Changing a nanobody against an Amycolatopsis polyketide cyclase/dehydrase

The target is a polyketide cyclase/dehydrase from Amycolatopsis: MTLTTPGRAETRTISVAAPPARVLEYLADPRHIPEWAPRFATAVDHDHDDIWRVQTEGGPQRVAVRVAADHGVVDVVSADAPNLGLFTRVVPNLTGAELIFSLFFPDGTDPSAVDAQMVVVGEELRAVRDRVESGR

The binder starts as this nanobody, numbered sequentially like the target: QLQLVESGGGLVQAGGSLRLSCTASGFSFRLGWFRQGPGKEREFVASIVVSTGTTYYADSVKGRFTISRDNAKNTLYLQMNSLKSEDTAVYYCAAQDNVIGYPRSGLPYWGKGTRVTVSS

The predicted pose of the binder on its target:
């Protein structure tokens, strides 16, 4: 039996000079994951439904890519532990978009490891922005 | 600080069994075993998702090796049965903190390895 306890939450954002729909279109395709998150994924293949197989340095894993585009949602969560993963929101920022990444770290995660990982999340946000903006 | 210390390696005859242990301090999403045989690249052996106990195995060890974890002791095990000469390798305990969208800076955390030699 597991106690209901929130973990450490970290949220980062980036402004994108593109309509929200363009950001969502890019993020909703899991085949793009190695482009914006190369430190996470070297390859992605479709398995079934919303489940994708991801090759990582730590071995294979499965993710669920949950899209609700009309509400700006693209979550990429572990199929083995769906409360863990990347929770993404895209909202209008006047004529552009704001891309929001939220991550949750289980209790006991080393704080310096969280900080180091959030630096990489900044790289991921910039990669998405740059790719979306260059295709405009 | 995540620290990984392997033990349990040694010399064993083909067909025999061996159990590797890894003490893992700190938290990780996924723990696993990799191995590197002579003149070969390091390869995935098995992994376990800490929160759910879900396991993954390389095809070459499926049915012969079992990964498990003692949550209370933060100890990862690899039970190796029906050992073959091709299982000869240095076995590494590994921890991966990156979940989807959590790319870590640098490599997965690795132990120093424990040598397993399977004689015919």
């Amino acid at each position: 039996m597991t106690l209901t306890t929130p973990g450490r939450a970290e949220t980062r954002t980036i402004s994108v000079a593109a309509p929200p729909a363009r950001v969502l279109e890019y993020l909703a395709d899991p085949r793009h994951i190695p482009e914006w998150a190369p430190r996470f994924a070297t390859a992605v293949d479709h398995d079934h439904d919303d489940i994708w197989r991801v090759q990582t340095e730590g071995g294979p894993q499965r993710v669920a890519v949950r899209v609700a585009a009309d509400h700006g949602v693209v979550d990429v969560v572990s199929a083995d532990a769906p409360n863990l993963g990347l929770f993404t929101r895209v909202v209008p920022n006047l004529t552009g978009a704001e891309l929001i990444f939220s991550l949750f770290f289980p209790d006991g995660t080393d704080p310096s490891a969280v900080d180091a990982q959030m630096v990489v999340v900044g790289e991921e946000l910039r990669a998405v922005r740059d790719r979306v903006e260059s295709g405009r | 600080q995540l620290q990984l210390v392997e033990s349990g390696g040694g010399l064993v005859q083909a067909g025999g069994s061996l159990r590797l242990s890894c003490t893992a301090s700190g938290f990780s999403f996924r723990l696993g075993w990799f191995r590197q045989g002579p003149g070969k690249e390091r390869e995935f052996v098995a992994s376990i998702v800490v929160s759910t106990g879900t396991t993954y195995y390389a095809d070459s060890v499926k049915g012969r090796f079992t990964i498990s974890r003692d949550n209370a002791k933060n100890t990862l095990y690899l039970q190796m049965n029906s050992l073959k000469s091709e299982d000869t390798a240095v076995y590494y305990c590994a921890a991966q903190d990156n979940v989807i969208g959590y790319p870590r800076s640098g490599l997965p955390y690795w132990g120093k390895g424990t040598r397993v030699t399977v004689s015919s």

All structures and outcomes here come from computation rather than experiment.

Were the binder to carry Thr52→Ser/Asp97→Val, how would it fare against the starting design? Its Thr52 only grazes target Asp80, and its Asp97 only grazes target Ala113. The prediction is far better, and this becomes the running best. Ser52 stays near Asp80, while Val97 brushes target Thr109 and Ala113. Binder Phe27 gains a backbone hydrogen bond to target Gly108. Removing a charge beside a small nonpolar patch may let the binder settle closer, though neither change is tested alone.

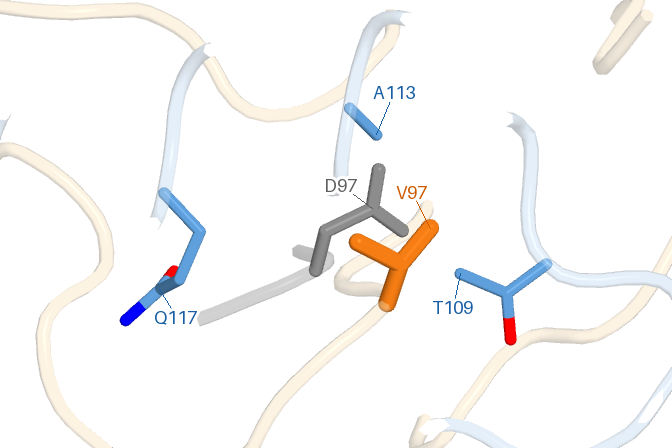
Asp97→Val near target Thr109, Ala113 and Gln117, with the old side chain gray, the new one orange and target residues blue. Each close-up shows one of several predicted models, with close polar atoms joined by dashes; the text goes by what most predictions agree on, which may be fewer bonds.

Is binding lost with Gly101→Glu/Arg104→Leu? Binder Gly101 lightly touches target Phe40 and Gln117, and binder Arg104 just reaches target Glu57. Yes, predicted binding declines, so both changes are dropped. The new side chains make only glancing contacts, and binder Arg30 and Gln96 lose their hydrogen bonds to target Gln61. Perhaps the loop needs glycine's flexibility at 101.

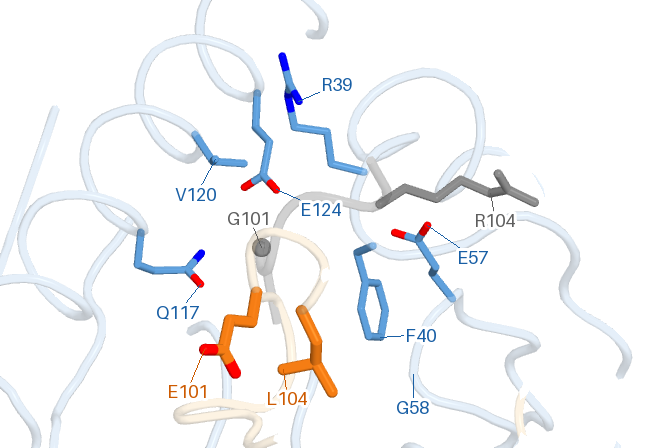
Gly101→Glu/Arg104→Leu, with target Arg39, Phe40, Glu57, Gly58 and Gln117.

Can you tell me if Val99→Trp/Arg104→Lys compromises binding? Binder Val99 rests against target Ser78, Leu84 and Gly85, while Arg104 still skims target Glu57. No, predicted binding is intact but about the same, so the running best stands. Trp99 spreads onto target Phe40, Val76, Val77 and Leu86 as well, and Lys104 stays near Glu57. There is evidently room for a large nonpolar group, but losses elsewhere, including the backbone bond to target Gly108, may offset the extra packing.

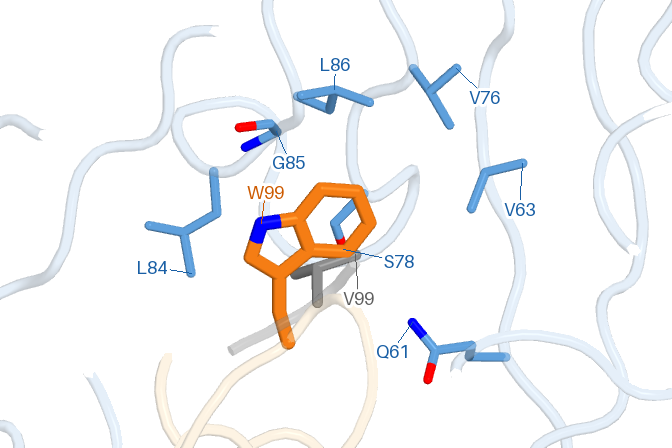
Val99→Trp, with target Val76, Ser78, Leu84, Gly85 and Leu86.

In which direction does Ile100→Phe/Ser105→Asp/Pro108→Gly push binding? Binder Ile100 lies against target Phe40, Val76 and Leu86, its backbone bonded to Gln117. Binder Ser105 grazes target Arg39 and Glu57, and Pro108 has no steady partner. Upward, in the prediction, and all three changes carry forward. Phe100 gives up the backbone bond but keeps the packing and adds target Gly85. Asp105 only brushes Arg39, and binder Gly108 stays free. The ring plausibly fills this hydrophobic pocket better, although the three changes share the credit.

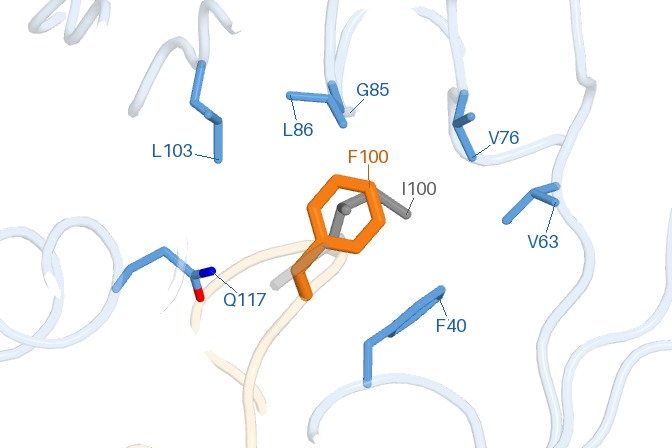
Ile100→Phe, with target Phe40, Val76, Gly85 and Leu86.

Relative to the running best, is Ser52→Arg/Val99→Ser/Phe100→Ile a tighter or a looser binder? Binder Ser52 now hydrogen-bonds to the backbone of target Asp80, while Val99 and Phe100 cover the target's patch around Leu84 and Phe40. It is predicted to be far looser and is discarded. Arg52 loses the bond, Ser99 keeps Leu84 but leaves target Ser78 and Gly85, and Ile100 leaves target Val76 and Leu86. Weakening two neighboring hydrophobic contacts and a polar anchor at once probably accounts for the large drop.

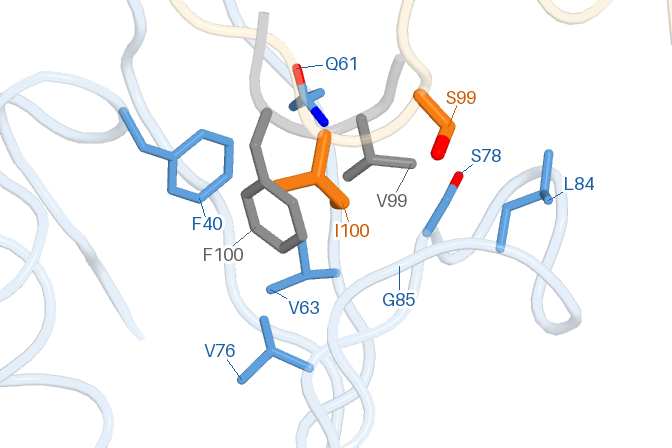
Val99→Ser/Phe100→Ile, with target Phe40, Val76, Ser78, Leu84 and Gly85.

Does Pro103→Asp/Asp105→Leu leave binding better or worse? Binder Pro103 sits on target Gly58, and binder Asp105 just reaches target Arg39. Worse, by the computation, and neither change is kept. Leu105 finds target Gln117, but Asp103 leaves Gly58 and grazes target Glu57, while binder Phe27 slips off target Gly108 and Thr109. Placing one carboxylate near another may be part of the cost.

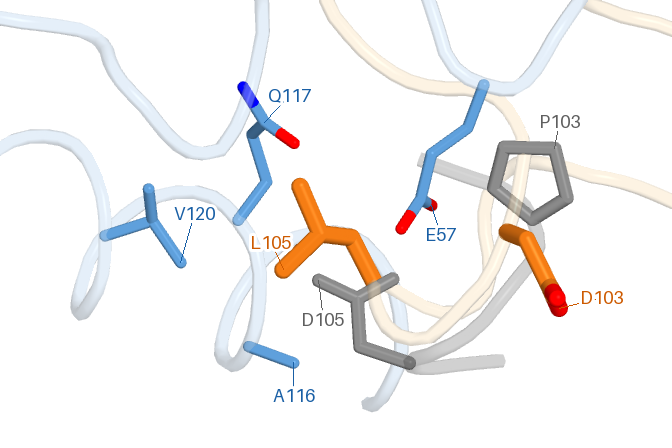
Pro103→Asp/Asp105→Leu near target Glu57, Ala116, Gln117 and Val120, with the old binder laid onto the new pose.

How would a binder carrying Asn98→Asp/Val99→Thr/Arg104→Lys fare? Its Asn98 touches target Phe105 and hydrogen-bonds to Gln117, its Val99 covers target Ser78, Leu84 and Gly85, and its Arg104 now forms a salt bridge with target Glu57. It is predicted to fare worse, so the running best stays. Asp98 still touches Gln117 but loses the bond, Thr99 retains only Leu84, and Lys104 has no lasting contact. Threonine is about the size of valine, so its poorer packing suggests that polarity suits position 99 badly.

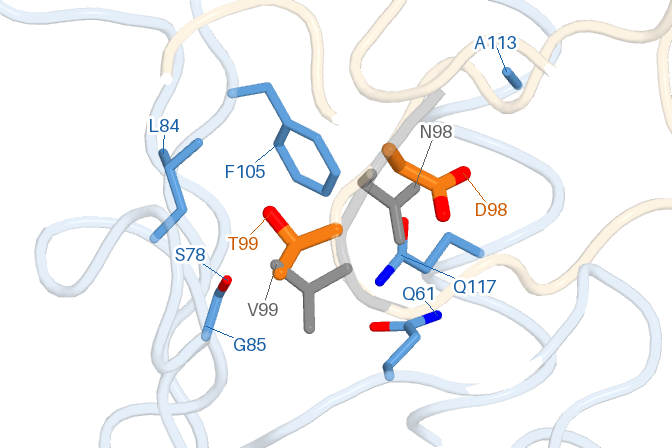
Asn98→Asp/Val99→Thr, with target Ser78, Leu84, Gly85, Phe105 and Gln117.

Is binding lost with Phe27→Ala/Pro103→Leu? Binder Phe27 lies along target Pro106, Gly108 and Thr109, and binder Pro103 against target Gly58. No, predicted binding is roughly preserved, though the running best is not replaced. Ala27 keeps only Gly108, and Leu103 still covers Gly58. Meanwhile binder Asn98 gains a hydrogen bond to the backbone of target Phe104, and binder Val97 settles on Thr109. Such gains may compensate for the missing ring.

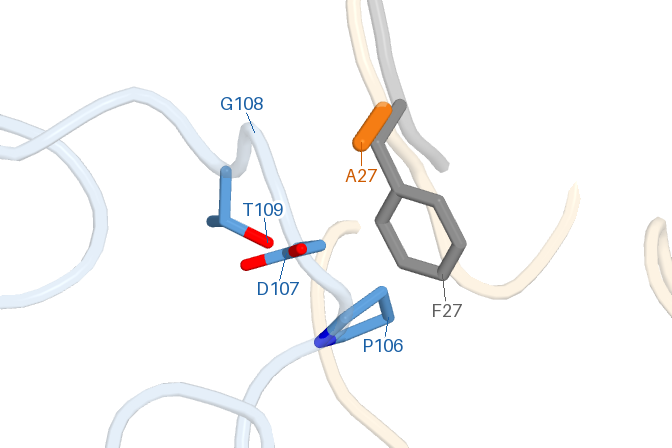
Phe27→Ala, with target Pro106, Asp107, Gly108 and Thr109.

Does Thr54→Ile/Phe100→Val compromise binding? Binder Thr54 leans on target Asp80, and binder Phe100 nestles among target Phe40, Val76, Gly85 and Leu86. Yes, modelled binding is compromised, and the design is set aside. Ile54 still meets Asp80, but Val100 loses Val76 and Gly85 while gaining a backbone bond to target Gln117. Valine is probably too small for the pocket, and isoleucine may be a poor neighbor for an acid.

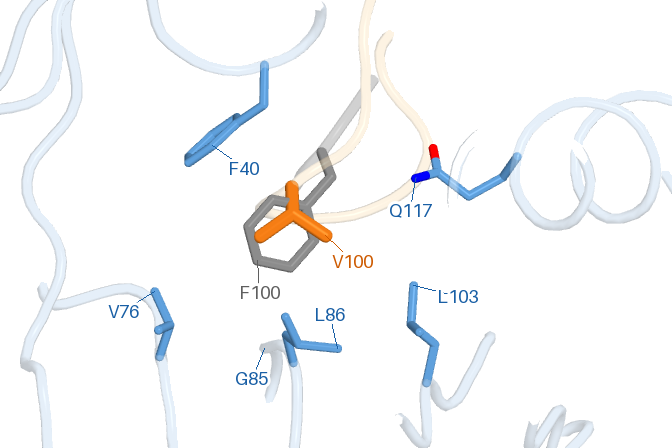
Phe100→Val, with target Phe40, Val76, Gly85, Leu86 and Gln117.

Which way does Tyr56→Phe/Phe100→Tyr push binding? Binder Tyr56 rests on target Pro60, Gln61 and Asp80 and hydrogen-bonds to Arg62 and Asp80, while Phe100 occupies the pocket by target Phe40. Downward, the prediction says, and neither change survives. Without the hydroxyl, Phe56 loses both bonds. Tyr100 bonds to target Glu124 and finds new packing, but leaves target Val76 and Gly85. A hydroxyl seems useful at 56 and may draw the ring out of place at 100, though the two effects cannot be separated.

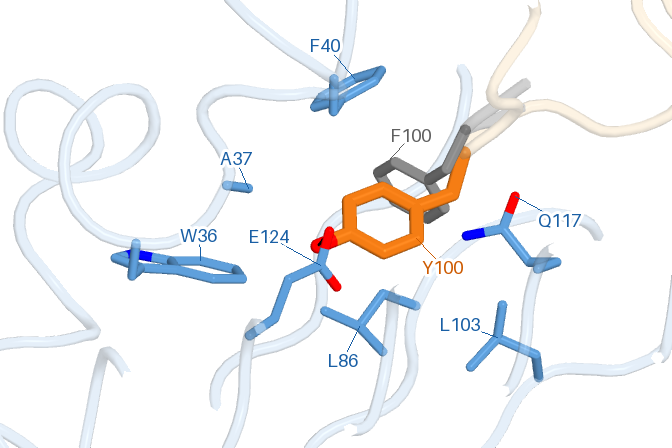
Phe100→Tyr, with target Ala37, Phe40, Leu86, Leu103 and Glu124.

Is Phe29→Met/Ser51→Asp tighter or looser than the running best? Binder Phe29 presses on target Ser78, and binder Ser51 skims target Asp80 and Ala81. Looser is the prediction, so both changes are dropped. Met29 shifts to target Leu84, which binder Val99 lets go. Asp51 has no steady partner, and binder Ser52 loses its bond to Asp80. Repulsion between the aspartates could be responsible, as could the loss of the ring.

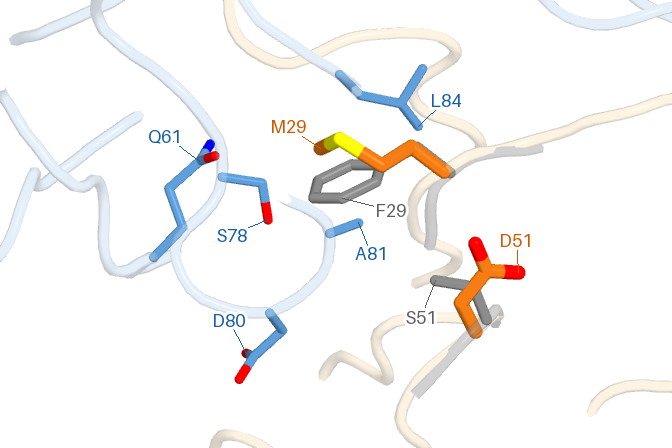
Phe29→Met/Ser51→Asp, with target Ser78, Asp80, Ala81 and Leu84.

Can you tell whether Tyr102→Asn/Arg104→Gly/Leu107→Thr leaves binding better or worse? Binder Tyr102 touches target Arg39, Phe40 and Val120 and hydrogen-bonds to Glu124. Binder Arg104 pairs with target Glu57, and Leu107 meets target Ala116. Predicted binding is better, and this becomes the running best. Asn102 lies against Glu57, Gly104 makes no steady contact, and Thr107 reaches target Gln117 as well as Ala116. With a salt bridge and several hydrogen bonds gone, the contacts do not readily explain the gain.

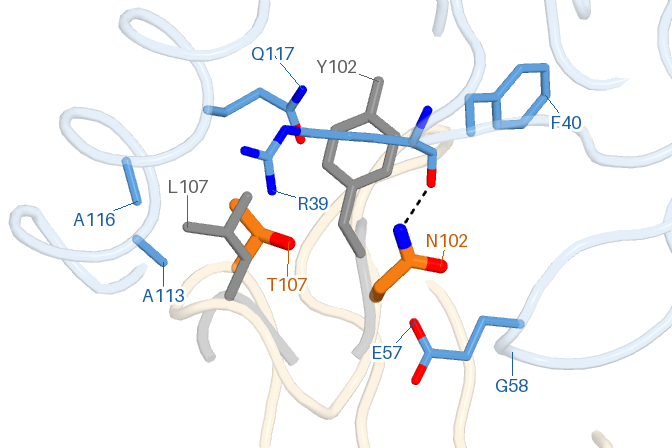
Tyr102→Asn/Leu107→Thr, with target Arg39, Phe40, Glu57, Ala116 and Gln117.

Were the binder to carry Phe29→Met/Gly106→Gln, how would it fare? Its Phe29 still rests on target Ser78, and its Gly106 skims the target helix at Ser112, Ala113 and Ala116. It is expected to bind worse and is not kept. Met29 again moves to target Leu84, Gln106 presses on Ala113, and binder Arg30 loses hydrogen bonds to target Thr56 and Gly59. Both designs with Met29 decline, which suggests a preference for the ring, though each has a second change.

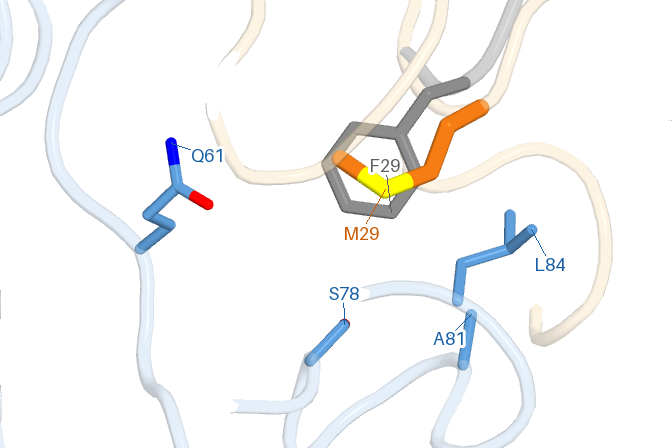
Phe29→Met, with target Gln61, Ser78, Ala81 and Leu84.

Is binding lost with Ser51→Gly/Ser52→Gly/Gly106→Val? Binder Ser51 brushes target Ala81, Ser52 bonds to the backbone of target Asp80, and Gly106 lies beside the target helix. Yes, predicted binding falls sharply, and the running best stands. Gly51 loses contact, Gly52 loses the bond, and Val106 meets target Ala116. Binder Tyr56 also stops packing against Asp80. Two glycines may leave their loop too floppy, while a side chain at 106 may nudge the binder out of position.

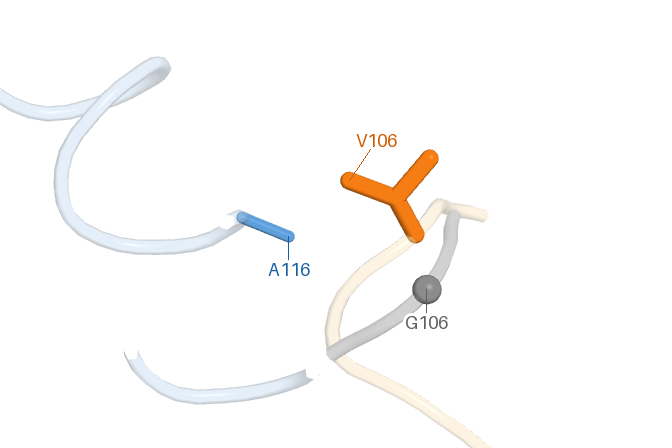
Gly106→Val, with target Ala116.

Would you say Phe27→Tyr/Gln96→Thr compromises binding? Binder Phe27 covers target Pro106, Gly108 and Thr109, with a backbone bond to Gly108, and binder Gln96 now only grazes target Gly58 and Gln61. It doesn't; predicted binding strengthens, and both changes carry forward. Tyr27 keeps the same contacts, and Thr96 has no steady ones. Binder Phe29 gains target Leu84 and binder Val97 gains Thr109, though packing on target Glu57 and Val76 is lost. The benefit may be indirect, as the contacts give no clear cause.

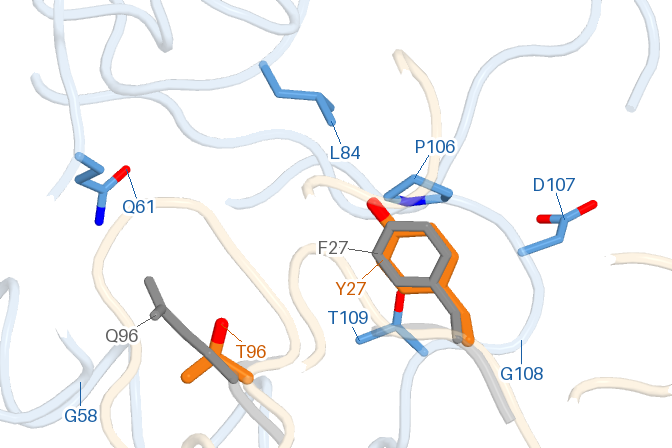
Phe27→Tyr/Gln96→Thr, with target Gly58, Gln61, Pro106, Gly108 and Thr109.

In which direction does Tyr27→Phe/Asn102→Arg/Thr107→Pro push binding? Binder Tyr27 lies on the target loop around Gly108, Asn102 now bonds to the backbone of target Arg39, and Thr107 touches target Ala116 and Gln117. Downward, as computed, so none of these is kept. Phe27 holds the same contacts. Arg102 forms a salt bridge with target Glu57 but sits close to the positive Arg39, and Pro107 merely brushes target Ser112. Charge repulsion and lost helix packing plausibly outweigh the bridge.

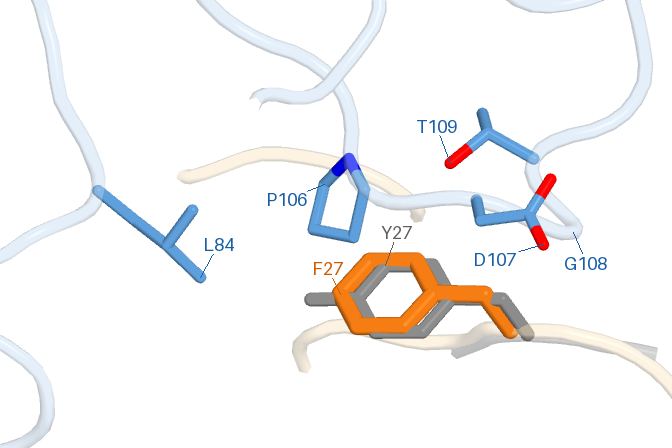
Tyr27→Phe, with target Leu84, Pro106, Gly108 and Thr109.

The best design overall carries Phe27→Tyr/Thr52→Ser/Gln96→Thr/Asp97→Val/Ile100→Phe/Tyr102→Asn/Arg104→Gly/Ser105→Asp/Leu107→Thr/Pro108→Gly. It is predicted to bind far better than the start, with a confidently modelled interface. Its sequence is: QLQLVESGGGLVQAGGSLRLSCTASGYSFRLGWFRQGPGKEREFVASIVVSSGTTYYADSVKGRFTISRDNAKNTLYLQMNSLKSEDTAVYYCAATVNVFGNPGDGTGYWGKGTRVTVSS

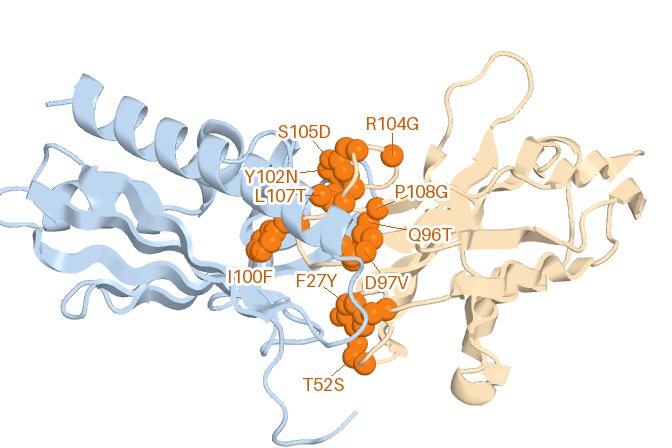
The whole final complex, with the target pale blue, the binder pale orange and side chains that differ from the start as orange spheres.

What, then, does this target want? Since the changes come in groups, each preference is an inference. The predictions favor a hydrophobic center, with binder Phe100 among target Phe40, Gly85, Leu86 and Leu103, and with Phe29 and a nonpolar residue at 99 over target Ser78 and Leu84. Around it they favor uncharged hydrogen-bonding side chains: Ser52 and Tyr56 at target Asp80, Asn98 at target Gln117, and Asn102 at the backbone of target Arg39. Binder Arg30 bonds along the target stretch from Thr56 to Pro60. Val97, Gly106 and Thr107 suit the target helix, and Tyr27 covers the loop before it, although that ring appears dispensable.

The predictions disfavor small polar residues at binder position 99, smaller side chains or tyrosine at 100, paired glycines at 51 and 52, and added bulk at 101 or 106. They also argue against placing a like charge beside target Asp80, Glu57 or Arg39, and show no need for a salt bridge to Glu57.